Designing a small binder for a DUF5655 protein

Our target is a DUF5655 domain-containing protein from the bacterial candidate phyla. Its site spans strands and loops, mixing hydrophobic side chains with many lysines and arginines.

Here is the target: MWTCDKCKRIFKRAKQPHSCRSVPIEDHFKNKKKAKKIFDYLAGRIEKKAGKVKIISLPCCIHLFGIYDFLAALPKRESLEVRIAANRIIDSSRLVQSVPLSGKNYKNCFEITSEKEIDDEFIGWLRESYFLKPGN

And here is the 84-residue starting binder: NELKEYLKELQDEFFKDPEKYEKKVDANPNFIENKKEEIKKKYPNLSEEEVEKMYDAAENLIKSLMMMVEGIFGGDADFILQHQ

Structure prediction before any mutation:
């Protein structure tokens, strides 16, 4: 474990490259009220169906943690882009893109346009991701 | 069209050196916001509405690309947030 002296973020590897600066989370939702509603609903469903989350607001995007980073969100004017870590490419027509991480892990990218799209299927993927690493 | 051309230029700039690009964005709080004036200068005949549409697309692209590589730079792609 390594803690960055500047931003106090904790990483598995020493001196890991990262965004050191945080931004107020509300900056991400300026003129993006629909994305705010989706995000609040998403976070609430994760806490109810999986467990507690911590949030780090980076210049690019919003990250959700159990103990480990498992989800990134990008508010857009009419939607919320959500990327979910998994040890597989999620096999669904809903998948926009899957991006390799390290090892056998992928960020699986989705475009969420309403709260109803955070359904039982999607919650299943959120739980799979939340519990991907031991200790979440 | 100008939107596709501009987005391709942004994408090409990013992929030349994603880590260096992320450091630029991290060091400059106005990096993305400055793109609006850059669009106006590069495409002076665009209407305000067209500039806003192009700026929104640029913001989404840059942030989406950075969101992709945040984990890649981390090796295992996991940030560990310890209870304090």

Every structure and binding effect here is computed, and none is measured. Each candidate edits the best binder so far, the parent sequence. Edited residues are always the binder's, and the partners they touch are the target's.

We begin with p.Lys63Thr and p.Phe79Met. Lys63 rests against target Cys60 and Leu74, near the like charge of Lys32, while Phe79 has no steady partner. This variant is predicted to bind less tightly than the parent sequence. It cannot be placed reliably, so contacts offer no explanation.

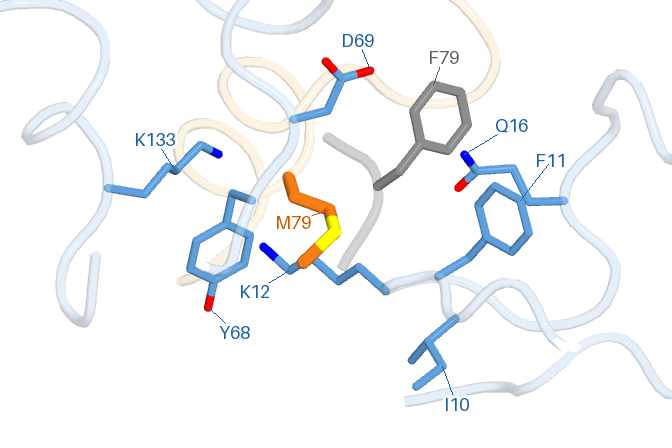
Here p.Phe79Met is overlaid on the parent pose near target Phe11 and Tyr68, with the old side chain gray, the new orange and target residues blue. Throughout, dashed lines are the polar contacts of just the one model drawn; the text counts only contacts that most of the models share.

Next come p.Glu52His and p.Phe79Tyr. Glu52 grazes target Arg77, and Phe79 is unengaged. Introducing the pair decreases predicted affinity. Again the pose is uncertain, and neither edit can be singled out.

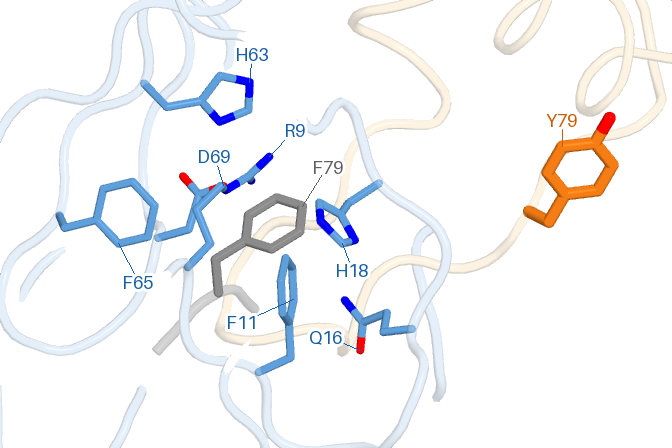
Here p.Phe79Tyr is overlaid on the parent pose near target Phe11 and His18.

The edit p.Gln82Glu changes a loop residue with no lasting contact. The complex is expected to form about as readily. The pose shifts, but Glu82 finds no partner, and the starting sequence stays.

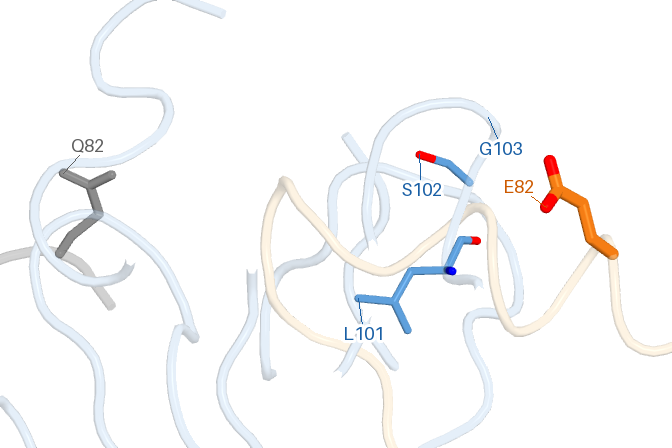
We see p.Gln82Glu near target Leu101 and Ser102.

Now take p.Glu22Ile in helix 2, where Glu22 hydrogen-bonds to target Ser19. The variant shows greatly improved predicted binding and becomes the parent sequence. The binder shifts, and Ile22 lies against target His18. Nonpolar packing may suit this loop better than a charged group that is costly to strip of water.

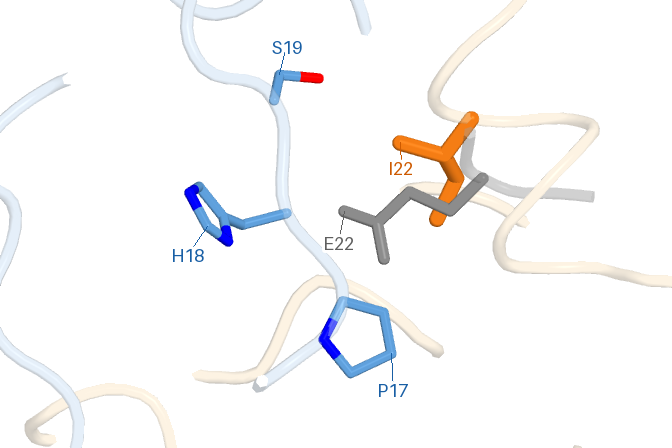
We see p.Glu22Ile beside target Pro17, His18 and Ser19.

In helix 4 we have p.Met68Asp and p.Glu70Asp. Met68 touches target Val99 and Lys107, while Glu70 salt-bridges Arg9 and contacts His18, Ser19 and Leu58. This candidate is predicted to bind more tightly, and both edits carry forward. Asp68 forms salt bridges with target Arg83 and Lys107, and Asp70 keeps the one with Arg9. The added charge pairing is a plausible cause, though neither edit is tested alone.

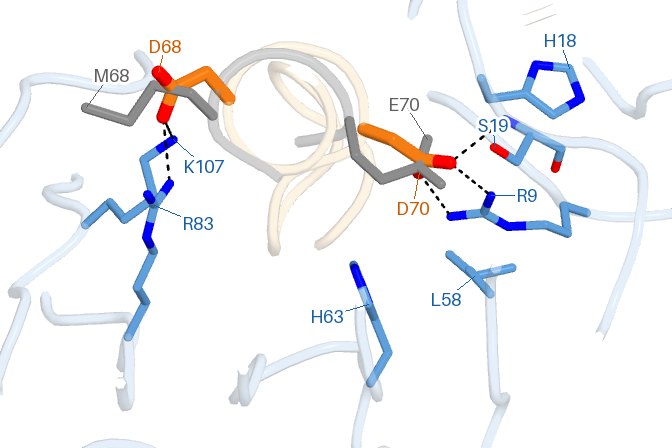
Both p.Met68Asp and p.Glu70Asp appear with target Arg9, Arg83 and Lys107.

Consider p.Lys63Leu with p.Val69Gln. Lys63 lies on target Cys60 and Leu74, while Val69 touches Pro17 and bonds through its backbone to Gln16. These edits sharply decrease modelled affinity. No reliable pose emerges, leaving the cause open.

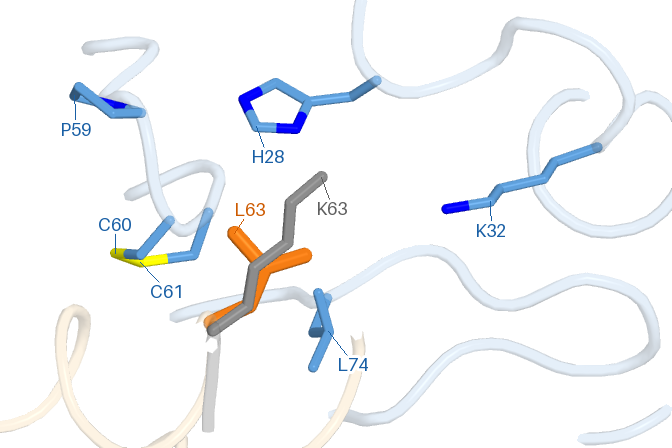
Here p.Lys63Leu is overlaid on the parent pose near target Lys32, Cys60 and Leu74.

With p.Ile22Leu and p.Ser64Arg, we replace an isoleucine now touching target Ser19 and a serine hydrogen-bonded to Arg83. The complex is predicted to form about as readily, and neither edit is kept. Leu22 meets target Pro17 and His18. Arg64 pairs with target Glu81 but approaches positive Lys76, so gains and costs may cancel.

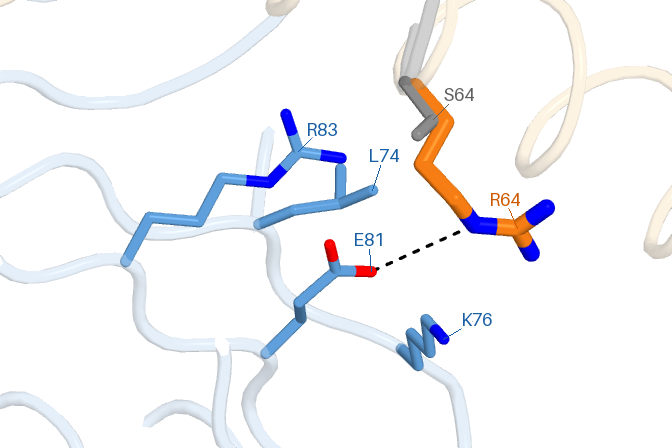
We see p.Ser64Arg among target Lys76, Glu81 and Arg83.

Now p.Gln82Glu returns on the current parent sequence, where Gln82 still lacks a partner. Computed binding is essentially unchanged, and the edit is left behind. Glu82 also makes no steady contact, which probably explains why.

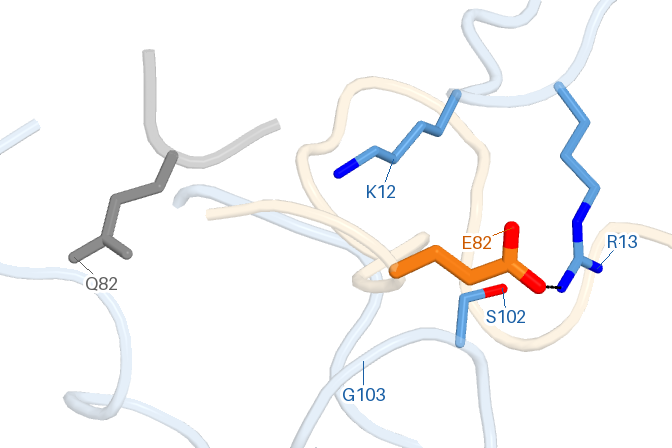
Here p.Gln82Glu appears near target Lys12 and Arg13.

The edit p.Asn60Arg replaces an asparagine resting on target Lys76. This variant is predicted to bind less tightly. Arg60 still touches that lysine, so repulsion between positive charges is a likely cost.

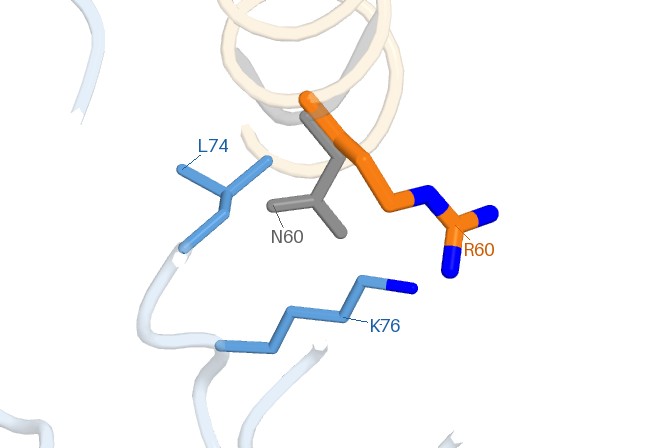
We see p.Asn60Arg beside target Leu74 and Lys76.

Next are p.Asp26Tyr and p.Phe79Met. Asp26 hydrogen-bonds with target Ser19, Cys20 and Arg21, while Phe79 has no regular partner. Introducing them greatly decreases predicted affinity. Tyr26 keeps only its backbone bond to Arg21, and Met79 brushes target Leu101. Losing the aspartate's side-chain bonds probably loosens the hold on this loop.

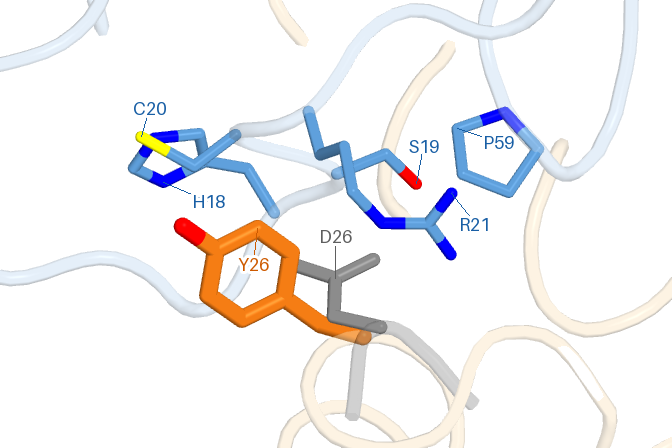
Here p.Asp26Tyr appears with target Ser19, Cys20 and Arg21.

The pair p.Asp26Ile and p.Leu81Trp changes that same hydrogen-bonding aspartate and an unengaged leucine. The complex is expected to form less readily. Ile26 meets target Pro17 and His18, and Trp81 meets Arg13, but this packing apparently cannot replace the lost bonds.

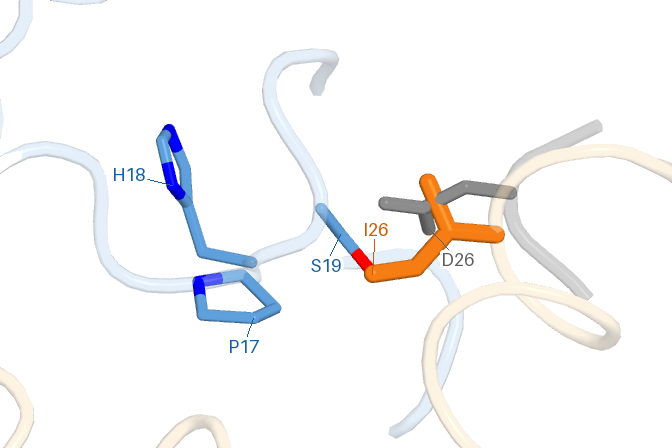
We see p.Asp26Ile near target Pro17, His18 and Ser19.

With p.Asp70Tyr, we replace a residue that salt-bridges target Arg9, touches His18 and hydrogen-bonds to Ser19 and His63. The variant shows reduced predicted binding. Tyr70 lies against target His18 and Leu58 without those polar links, suggesting that they matter more here than bulk.

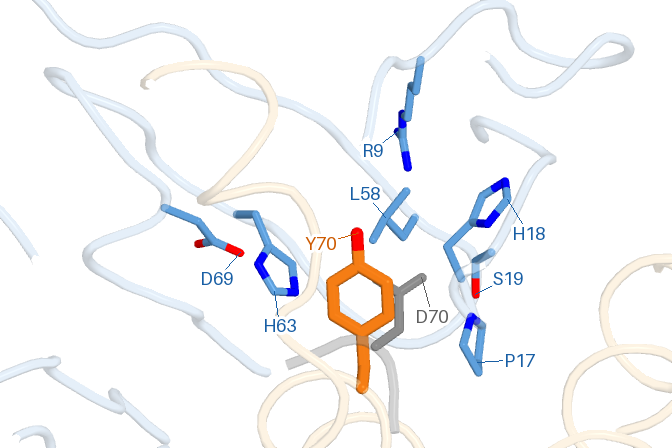
Here p.Asp70Tyr appears among target Arg9, His18 and Leu58.

The edits p.Ile80Glu and p.Gln82Glu alter two loop residues with no steady contacts in this parent sequence. The candidate is predicted to bind about as tightly and is not kept. The pose shifts, but neither glutamate engages the target, presumably leaving little to gain or lose.

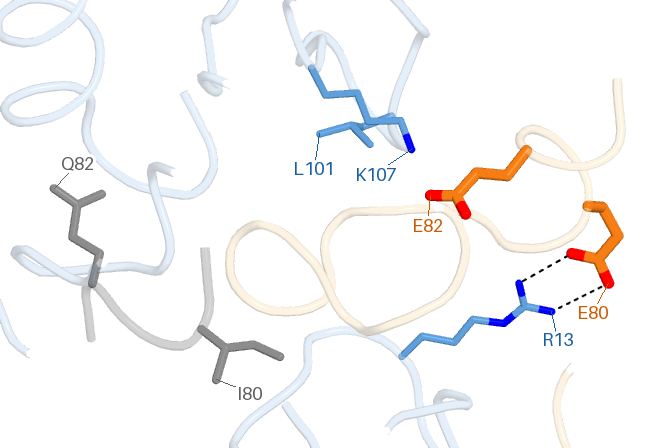
Both p.Ile80Glu and p.Gln82Glu appear with target Arg13, Leu101 and Lys107.

Now consider p.Asp26Glu and p.Phe73Pro. Asp26 holds target Ser19 through Arg21, and Phe73 nestles against Tyr68, Ala85 and Leu132. Together the edits decrease computed affinity. Glu26 loses the Ser19 bond, while Pro73 touches target Asp69 and Phe70 instead. Either the longer acid or the missing aromatic ring could be responsible.

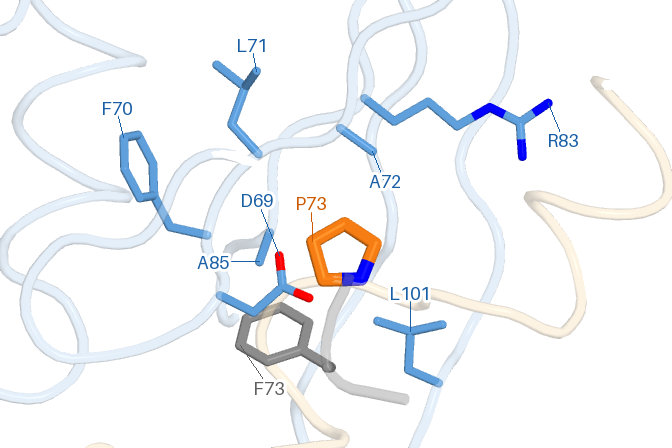
We see p.Phe73Pro near target Asp69, Phe70 and Ala85.

Next come p.Met67Ala and p.Asp70Gln. Met67 lies across target Cys60, Cys61, Ala72, Leu74 and Arg83, and Asp70 pairs with Arg9. The complex is predicted to form more readily, making this the parent sequence. Ala67 only skims the surface. Gln70 hydrogen-bonds to target Arg9, Ser19 and, through its own backbone, Gln16, while binder Phe73 gains contacts with target Lys12 and Pro134. A smaller residue at 67 may let the binder's nearby loop settle, but the edits' contributions cannot be separated.

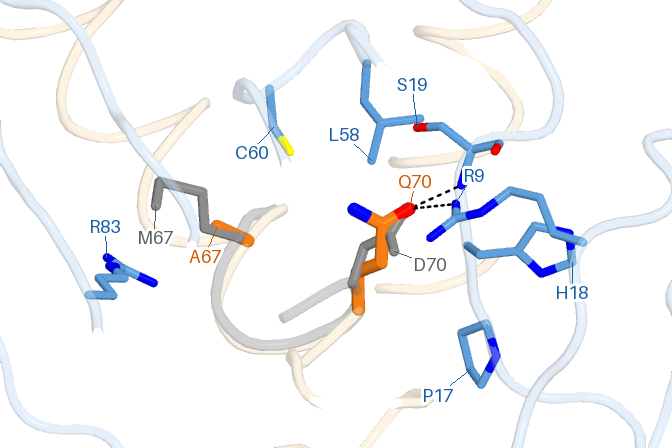
Both p.Met67Ala and p.Asp70Gln appear with target Arg9, Ser19, Cys60 and Arg83.

Take p.Ser64Tyr with p.Ala67Leu. Ser64 hydrogen-bonds to target Arg83, which Ala67 lightly touches along with Cys60, Cys61 and Leu74. The variant shows greatly reduced modelled binding. Tyr64 leans on Arg83 without the bond, and Leu67 meets target Cys61, Ala72 and Arg83. The pose shifts, perhaps because their combined bulk displaces the helix.

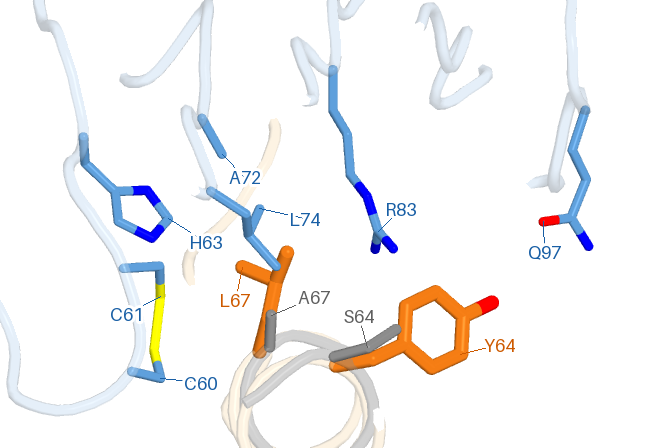
We see p.Ser64Tyr and p.Ala67Leu near target Cys61, Ala72 and Arg83.

Then we have p.Asp26Glu and p.Phe73Lys. Asp26 bonds to target Ser19 through Arg21, while Phe73 packs among Tyr68, Ala85, Asn105 and Leu132 through Pro134. This candidate is predicted to bind less tightly. Glu26 again lacks the Ser19 bond, and Lys73 loses the stretch from Leu132 to Pro134. Both losses may contribute.

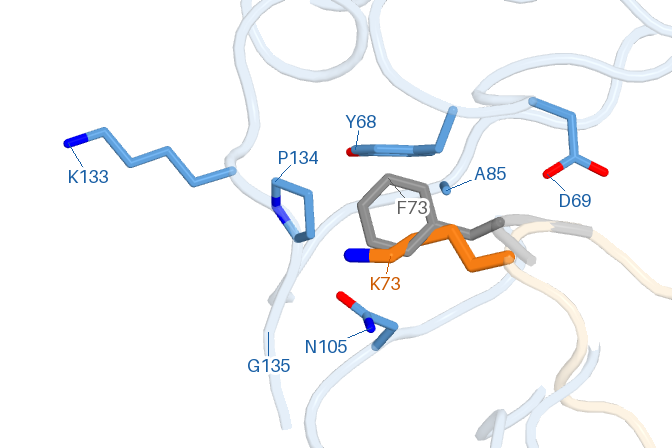
Here p.Phe73Lys appears among target Tyr68, Ala85 and Pro134.

The best design therefore carries p.Glu22Ile, p.Met67Ala, p.Met68Asp and p.Glu70Gln relative to the start, and is predicted to bind far more tightly.

Its sequence is: NELKEYLKELQDEFFKDPEKYIKKVDANPNFIENKKEEIKKKYPNLSEEEVEKMYDAAENLIKSLMADVQGIFGGDADFILQHQ

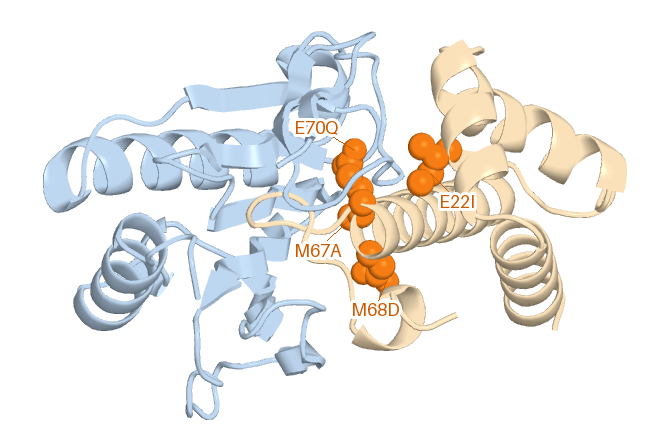
The whole final complex has the target pale blue, the binder pale orange and side chains changed from the start as orange spheres.

So what does this target want? Along its loop from Pro17 to Arg21, the predictions favor a branched hydrophobic residue at binder position 22, the clearest single effect, and a short, hydrogen-bonding aspartate at 26. On binder helix 4, they favor an acid at 68 facing target Arg83 and Lys107, a small residue at 67, and a polar side chain at 70 that bonds to target Arg9 and Ser19. In the binder's following loop, they favor phenylalanine at 73. Much of this rests on paired edits, as does the case for keeping binder Lys63 and Val69.

The predictions disfavor arginine at binder position 60 beside target Lys76, trading hydrogen bonds for bulk at 26 or 70, and enlarging 64 and 67 together. Extra acids at binder positions 80 and 82 make little predicted difference, so even on this basic surface, negative charge seems to help only where it has a partner.